# Reshaping a minibinder against a hemerythrin-like protein

The target was a hemerythrin-like domain-containing protein from Geobacteraceae: MAQQSSSLQHSKQLFDLLKTDHREAEKLMKQIESAAHEKREDLFATLKQKLTLHMQIEEKEFYPKLQKIEEMEDQVEDALQEHREAKEYLADLEDLDQDEEEWLSSFQDMQEAIQHHVEDEEEEIFPDCKKFLSEEQLSEIGQRCMQMKQQSQPSSSRTAGQPKQAKKQPGSRSHKTV

The starting design was a 72-residue minibinder: NNNNEERMYYLMQYILELEMILLEIDEMMEEIRSQGESPEAEELLKELQEIYDILERILQILQEAFQEVANQ

Here is the predicted structure of the unmutated complex.
């Protein structure tokens, strides 16, 4: 593949990264709804970790670049508000006993709010990004997002939303930011 | 460094493709579980889990390589 970096759809990597995070969160949320009670705590801890990192990445590397675009200012403000709401749900769920029916009801409310946010991003925000940012700008954002994702994941993280299980020790070669 | 950016681009591509493949395998396993238990389903689930575990190890290697290149 000659000329691949200029002919590859650079924006594709950014959106694929964010969409993959969305699919992983959706899978975890579906698993939590159907999980046996003893599995729920570990699944939720994994979901919280992945959602928190995903929102941090978007708030640090993605949305600041969009905030500079006058045409997207309201969309970005709404998306950041949805992030704050998701964080409030996560905090409330940590305060509730997972054995109570209120926990599952509150979790389902969060699930609906997150799904709405994901739809707004994938169906409106991502297409609008392509109107106002160049392929090179989107590629740079994507590489910064991936770099932050890899630096921030603990050695015990697993892809595809599988929870930590009793098995061999996780790796310990993570590098901390100082 | 142009060489590092190109290496990061391709490593990122492989990581994302592998992450999607892992999600697809997980969905296949969930679909098989939802259709009830049988000896044939248990055998297929076992084989899919083995493939998943191998690919997850490869993904971890690619992620470490990406981080190493990014730190150069």
């Amino acid at each position: 593949m000659a000329q691949q970096s200029s002919s590859l759809q650079h924006s594709k990597q950014l959106f694929d990264l964010l969409k993959t995070d969305h699919r992983e969160a959706e899978k975890l949320m579906k698993q939590i709804e159907s999980a046996a009670h003893e599995k729920r705590e570990d699944l939720f801890a994994t979901l919280k970790q992945k959602l928190t990192l995903h929102m941090q990445i978007e708030e640090k590397e993605f949305y600041p670049k969009l905030q500079k675009i006058e045409e997207m200012e309201d969309q970005v403000e709404d998306a950041l508000q949805e992030h704050r709401e998701a964080k409030e749900y996560l905090a409330d769920l940590e305060d509730l006993d997972q054995d109570e029916e209120e926990w599952l009801s509150s979790f389902q409310d969060m699930q609906e709010a997150i799904q709405h946010h994901v739809e707004d991003e994938e169906e409106e925000i991502f297409p609008d990004c392509k109107k106002f940012l160049s392929e090179e700008q989107l590629s740079e954002i994507g590489q910064r997002c991936m770099q932050m994702k890899q630096q921030s994941q603990p050695s015990s993280s697993r892809t595809a939303g599988q929870p930590k299980q009793a098995k061999k020790q996780p790796g310990s070669r993570s590098h901390k930011t100082v | 460094n142009n060489n590092n950016e190109e290496r990061m681009y391709y490593l990122m591509q492989y990581i994302l493709e592998l992450e999607m493949i892992l999600l697809e395998i997980d969905e296949m396993m969930e679909e098989i579980r939802s259709q009830g238990e049988s000896p044939e389903a248990e055998e297929l689930l076992k084989e899919l889990q083995e493939i998943y575990d191998i690919l997850e190890r490869i993904l971890q290697i690619l992620q470490e390589a990406f981080q190493e290149v990014a730190n150069q």

The site spanned two helical stretches of the target, roughly His10 to Gln31 and Gly142 to Gln153, and the loop just beyond. It was mostly polar, with a hydrophobic patch at Leu17 and Met146. Binder helix 1 ran along the first stretch and covered that patch, while helix 2 lay against the glutamine-rich second stretch.

Nothing was measured in a lab: both the structures and the effect of each swap were computed. Each trial began from the best design so far, called the working design.

## Trial 1: Glu30Lys

Glu30Lys made for a worse predicted binder. On helix 1, Glu30 had only grazed target Gln31, and the oppositely charged lysine found no lasting partner. Binder Glu5 gained a backbone hydrogen bond to target Gln143, so the contacts did not explain the decline. The swap was dropped.

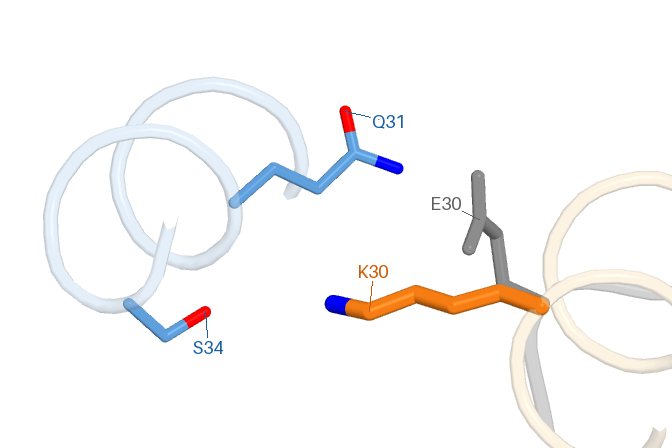
Glu30Lys near target Gln31 and Ser34, with the old binder laid onto the new pose, the old side chain gray, the new one orange and target residues blue. The close-ups each come from a single predicted structure, whose polar contacts are dashed; the description keeps to bonds found in a majority of the models.

## Trial 2: Gln67Leu

The Gln67Leu mutant looked like an improvement in the prediction. On helix 2, Gln67 had rested against target Gln150 and Gln151 and hydrogen-bonded to the latter's backbone. Leucine gave up the bond but kept both neighbours, suggesting that covering the carbon portions of these glutamines was worth more than an exposed hydrogen bond. Leu67 entered the working design.

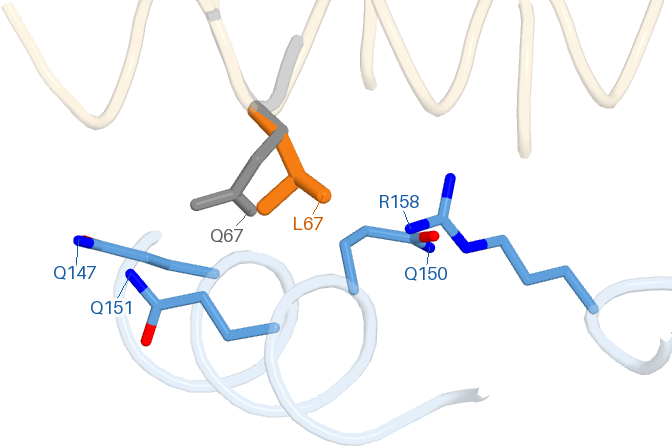
Gln67Leu beside target Gln147, Gln150 and Gln151.

## Trial 3: Met12His

The Met12His variant's predicted affinity decreased. Met12, on helix 1, had spanned both target stretches, touching Gln13, Leu17, Gly142, Gln143 and Met146. Histidine retained only Gln13 and Met146, probably because a rigid, polar ring fitted this partly greasy groove less well than a flexible methionine. Met12 stayed.

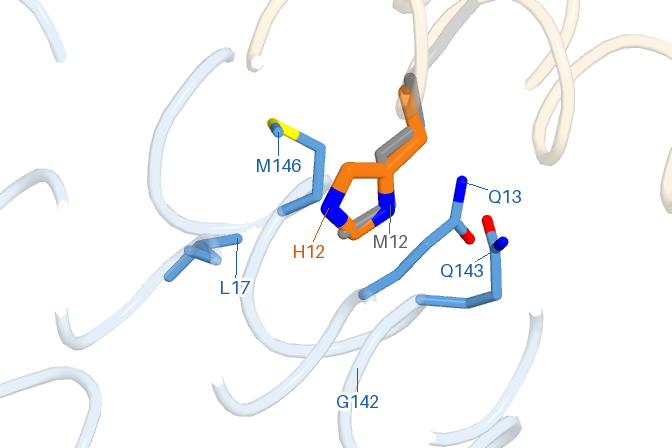
Met12His among target Gln13, Leu17, Gly142, Gln143 and Met146.

## Trial 4: Gln63Arg

The Gln63Arg variant was predicted to perform on par with the working design. Gln63, on helix 2, had leaned on target Gln150 and Arg158. Arginine left Arg158 and formed hydrogen bonds to target Gln150 and Gln153. Surface bonds compete with water, which may explain the lack of benefit. The swap was not kept.

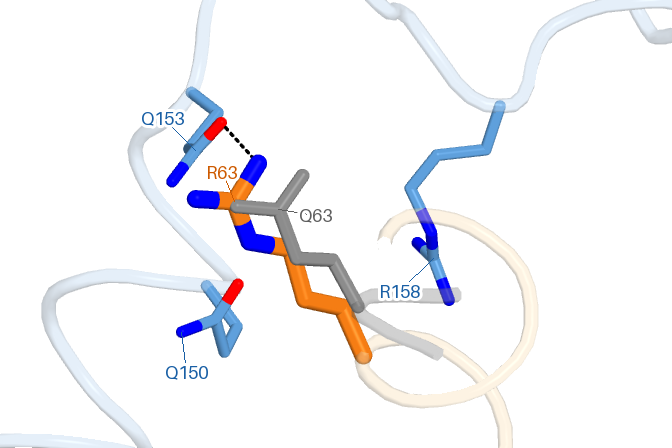
Gln63Arg with target Gln150, Gln153 and Arg158.

## Trial 5: Met20His, Leu59Asn and Leu67His

Together, Met20His, Leu59Asn and Leu67His made for a far worse predicted binder. On helix 1, position 20 lost its packing against target Thr20. On helix 2, position 59 lost a faint touch on target Arg158, and position 67 kept target Gln151 but let go of Gln150. The salt bridge from binder Glu19 to target Lys149 also vanished. Making these hydrophobic side chains polar may have loosened the whole interface, though no single swap could be blamed. All were discarded.

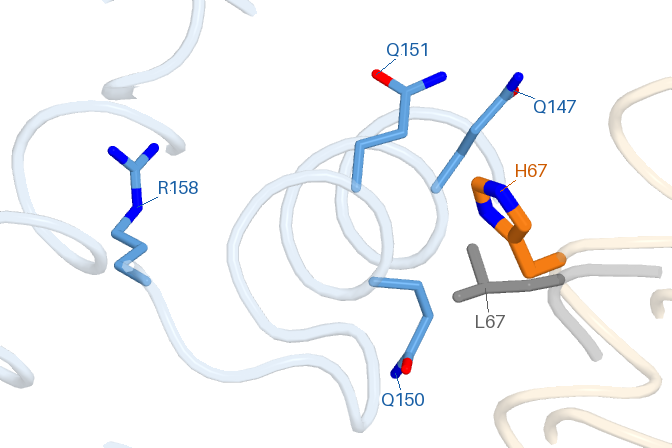
Leu67His beside target Gln147, Gln150 and Gln151.

## Trial 6: Asp26Trp

As modelled, the Asp26Trp mutant looked like a wash. Asp26, on helix 1, had formed a salt bridge with target Lys27. Tryptophan spread over target Lys27, Leu28, Gln31 and Gln162, while binder Glu27 took over the bridge. That handover may have cushioned the change, but the broader contact brought no gain, and Asp26 remained.

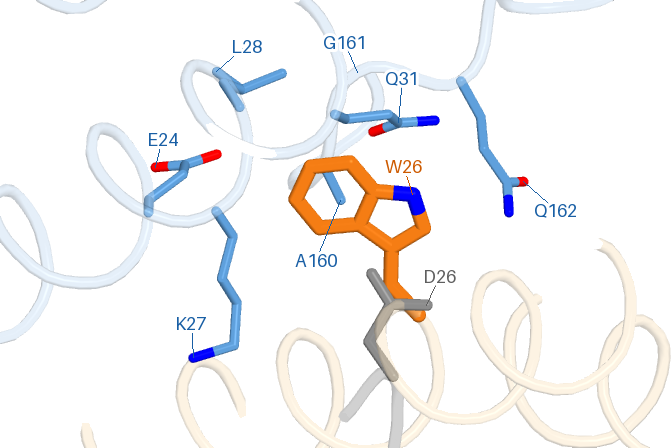
Asp26Trp with target Lys27, Leu28, Gln31 and Gln162.

## Trial 7: Leu23Tyr and Gln63Asp

With Leu23Tyr and Gln63Asp, predicted affinity fell sharply. Leu23, on helix 1, had nestled against target Arg23, Glu24 and Lys27, and binder Gln63 against target Gln150 and Arg158. The variant could not be placed reliably on the target, so its contacts were unknown. Tyrosine's bulk or aspartate's charge and shorter reach could have been responsible. Neither was kept.

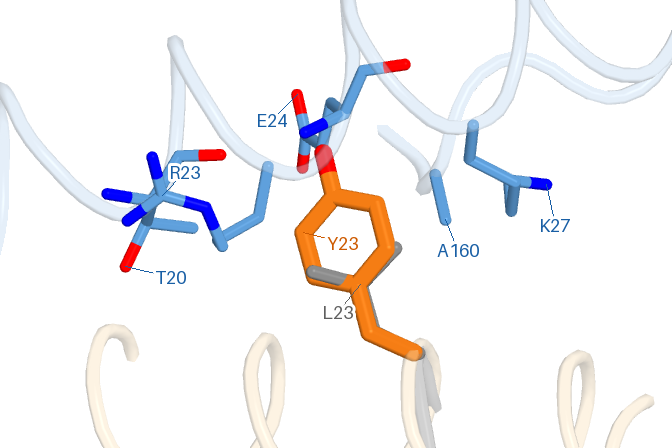
Leu23Tyr near target Arg23, Glu24 and Lys27, with the variant laid onto the earlier design's pose.

## Trial 8: Leu16Ile, Tyr52Arg and Glu64Asp

The variant carrying Leu16Ile, Tyr52Arg and Glu64Asp was predicted to outperform the working design. On helix 1, Ile16 met the same target residues as leucine had: Gln13, Asp16, Leu17 and Met146. On helix 2, position 52 had no stable contact before or after, while Asp64 gained a hydrogen bond to target Ser155. Binder Met20 eased away from target Thr20. Isoleucine's different branching may have suited the hydrophobic patch, but the credit could not be divided. All three swaps were carried forward.

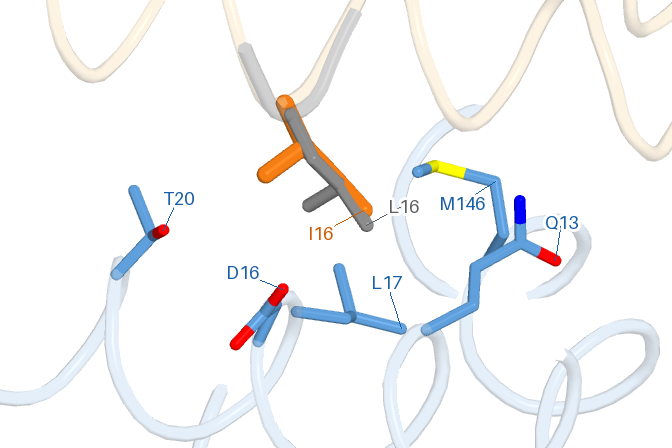
Leu16Ile among target Gln13, Asp16, Leu17 and Met146.

## Trial 9: Glu5Lys

Glu5Lys left predicted binding essentially unchanged. Near the start of helix 1, Glu5 had brushed target Gln143, and lysine made a backbone hydrogen bond to it. Such a bond need not depend on side-chain charge, which may be why the reversal mattered little. Glu5 stayed.

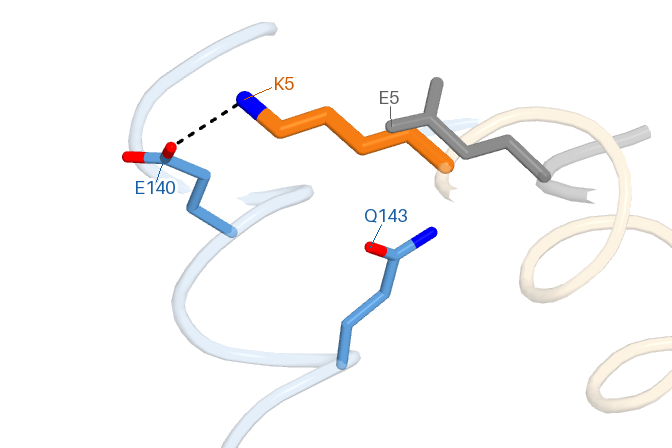
Glu5Lys near target Glu140 and Gln143.

## Trial 10: Asp64Asn

The Asp64Asn mutant looked neither better nor worse in the prediction. The neutral amide lost aspartate's hydrogen bond to target Ser155 and found no replacement. This suggested that the bond to the loop contributed little and was unlikely to explain the gain in trial 8. The working design retained Asp64.

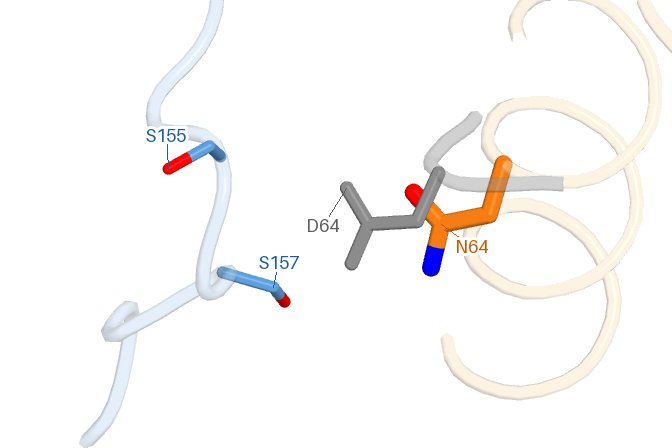
Asp64Asn near target Ser155 and Ser157.

## Trial 11: Glu19Asn and Phe66Leu

With Glu19Asn and Phe66Leu, computed affinity dropped steeply. Glu19, on helix 1, had formed a salt bridge with target Lys149 despite lying near the like-charged target Glu24. Asparagine merely skimmed target Thr20 and Glu24. On helix 2, Phe66 had covered target Met146 and Gln147, whereas the smaller leucine reached only Met146. The lost charge pair, the lost aromatic surface or both probably mattered. Both swaps were rejected.

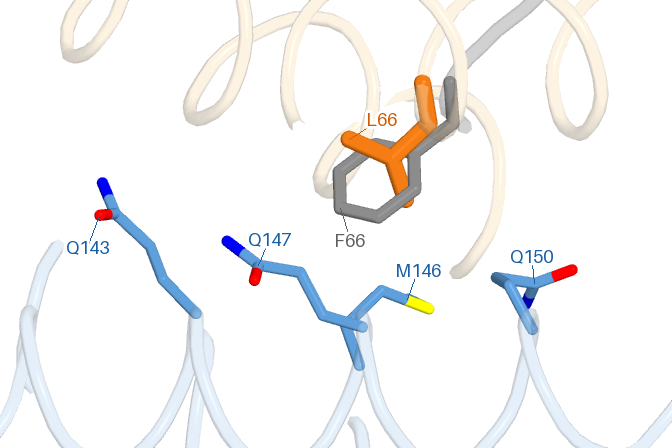
Phe66Leu with target Met146, Gln147 and Gln150.

## Trial 12: Met20Arg and Leu23Ile

The mutant with Met20Arg and Leu23Ile looked like a step forward in predicted binding. Met20 had scarcely reached target Thr20. Arginine lay against target Asp16 and Thr20, forming a salt bridge with the first and a hydrogen bond with the second, although it approached the positive target Lys12. Ile23 kept target Arg23 and Glu24 but lost Lys27, and binder Glu19 no longer sat close to target Glu24. Better charge matching was a plausible cause, though neither swap was tested alone. Both joined the working design.

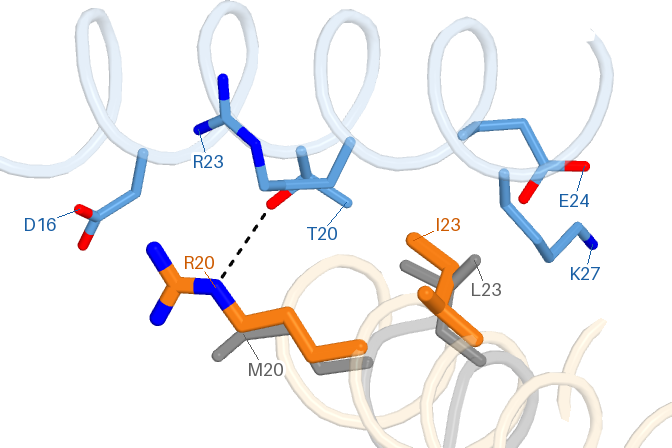
Met20Arg and Leu23Ile with target Asp16, Thr20, Arg23, Glu24 and Lys27.

## Trial 13: Glu5Arg

The Glu5Arg variant was predicted to perform about as well as the working design. Glutamate and arginine each made a backbone hydrogen bond to target Gln143. As with lysine, a positive charge here seemed to offer nothing extra, and the swap was set aside.

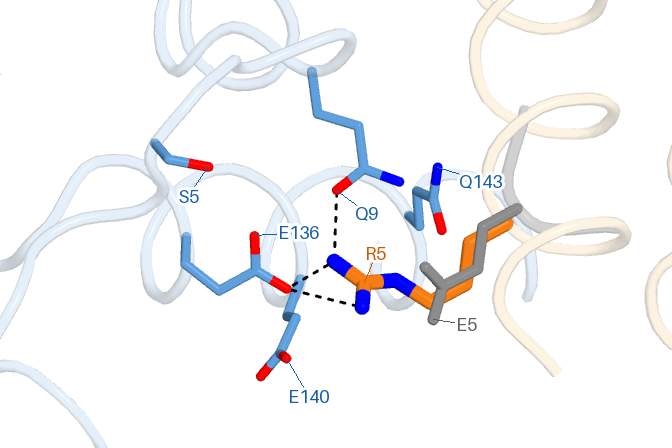
Glu5Arg near target Glu136, Glu140 and Gln143.

## Trial 14: Asn2Phe, Gln13Val and Ile15Val

Asn2Phe, Gln13Val and Ile15Val, all on helix 1, made for a worse predicted binder. Position 2 had no lasting target contact in either form. Binder Val13 still touched target Gln13 but could not make glutamine's hydrogen bond, and Val15 still met target Met146 with one carbon fewer. The missing bond or thinner packing might account for the decline, but the effects were not separated. None was kept.

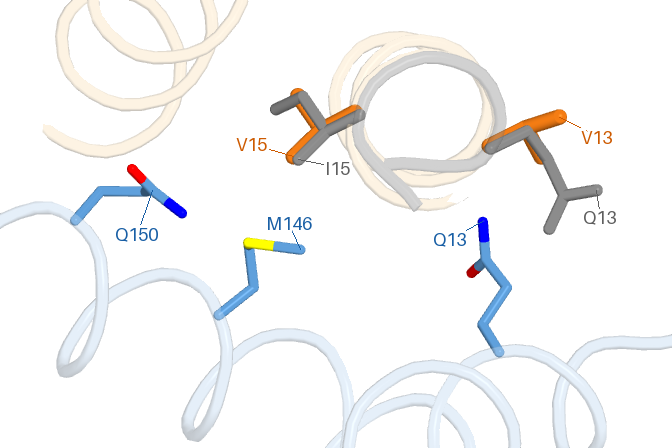
Gln13Val and Ile15Val with target Gln13, Met146 and Gln150.

## Trial 15: Asn2Ser

The Asn2Ser variant's predicted affinity was maintained. At the tip of helix 1, neither small polar residue engaged the target steadily, so there was apparently little to gain or lose. Asn2 stayed.

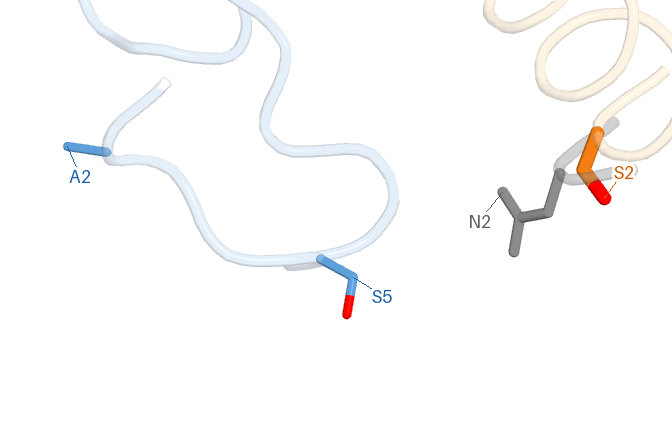
Asn2Ser with target Ala2 and Ser5.

## Trial 16: Arg20Gln, Gln60Leu and Gln63Arg

The variant with Arg20Gln, Gln60Leu and Gln63Arg performed on par with the working design in the prediction. Gln20 kept the hydrogen bond to target Thr20, losing both the bridge to target Asp16 and the unfavorable proximity to target Lys12. On helix 2, position 60 went from grazing target Pro154 and Ser155 to resting on Ser157 and Arg158, and binder Arg63 again added a bond to target Gln153. Gains and losses may have cancelled, or the bridge may have been worth little. The swaps were not adopted.

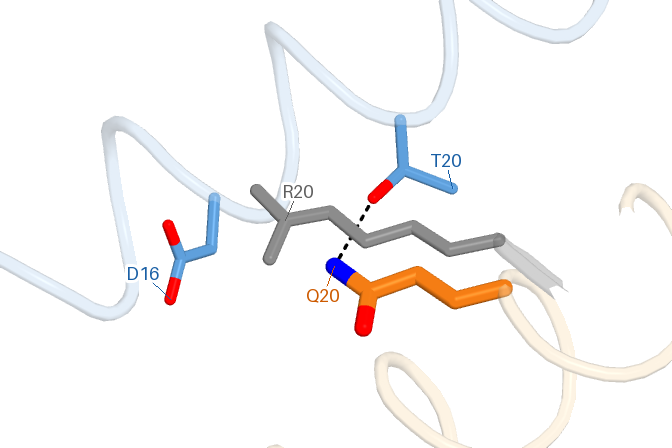
Arg20Gln beside target Asp16 and Thr20.

## Trial 17: Asn2Glu, Tyr10Thr and Gln63Leu

Asn2Glu, Tyr10Thr and Gln63Leu made for a weaker binder in the prediction. Positions 2 and 10, on helix 1, had no regular target partner before or after. Leu63 stayed against target Gln150 but lost the hydrogen bond that glutamine had by then formed. Helix 1 contacts also shifted: binder Tyr9 traded its packing against target Gln13 for Ser139, binder Gln13 bonded to target Gln9, and binder Ile16 picked up target Gln13. Either the lost bond or this rearrangement could have hurt, and the swaps were dropped.

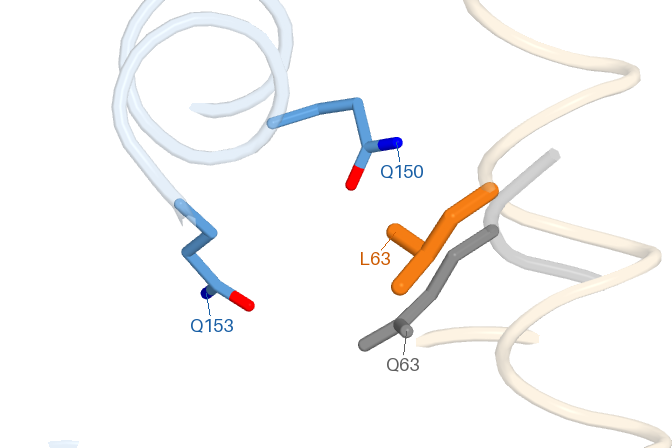
Gln63Leu beside target Gln150 and Gln153.

## The final design

The best design emerged from trial 12 and carried Leu16Ile, Met20Arg, Leu23Ile, Tyr52Arg, Glu64Asp and Gln67Leu. It was predicted to bind far better than the starting design, with a confidently modelled interface.

Its sequence was: NNNNEERMYYLMQYIIELERILIEIDEMMEEIRSQGESPEAEELLKELQEIRDILERILQILQDAFLEVANQ

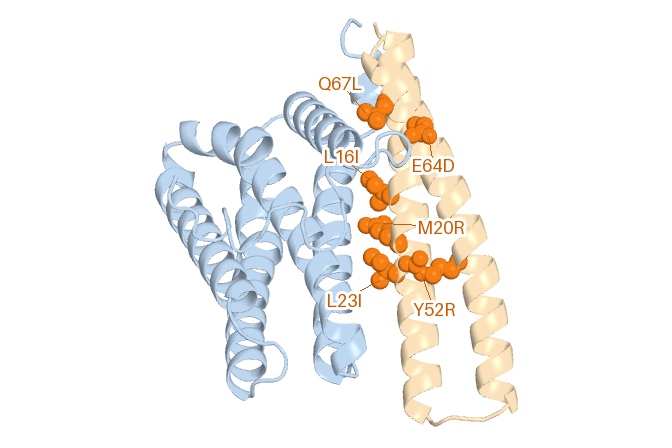
The final complex, with the target pale blue, the binder pale orange and side chains that differ from the start as orange spheres.

## What this target wants from a binder

The predictions favored a hydrophobic centre of binder Met12, Ile15, Ile16 and Phe66 around target Met146. Single swaps gave the clearest evidence for nonpolar side chains: methionine beat histidine at position 12, and leucine beat glutamine at position 67, even against target Gln150 and Gln151.

Around that centre, the favored design paired binder Glu19 with target Lys149, binder Arg20 with target Asp16, and binder Asp26 with target Lys27, although the latter two pairs appeared replaceable. It also placed a branched aliphatic residue at position 23 and hydrogen-bonding glutamines at 13 and 63, with arginine equally acceptable at 63.

The predictions argued against polar replacements at hydrophobic contacts. Combinations that removed Glu19 and Phe66, trimmed positions 13 and 15, or put tyrosine at 23 with aspartate at 63 also fared poorly, as did one containing Leu63, though individual blame remained uncertain. Positive charge at position 5, extra bulk at 26 and a hydrogen bond from 64 to the target loop offered little predicted benefit.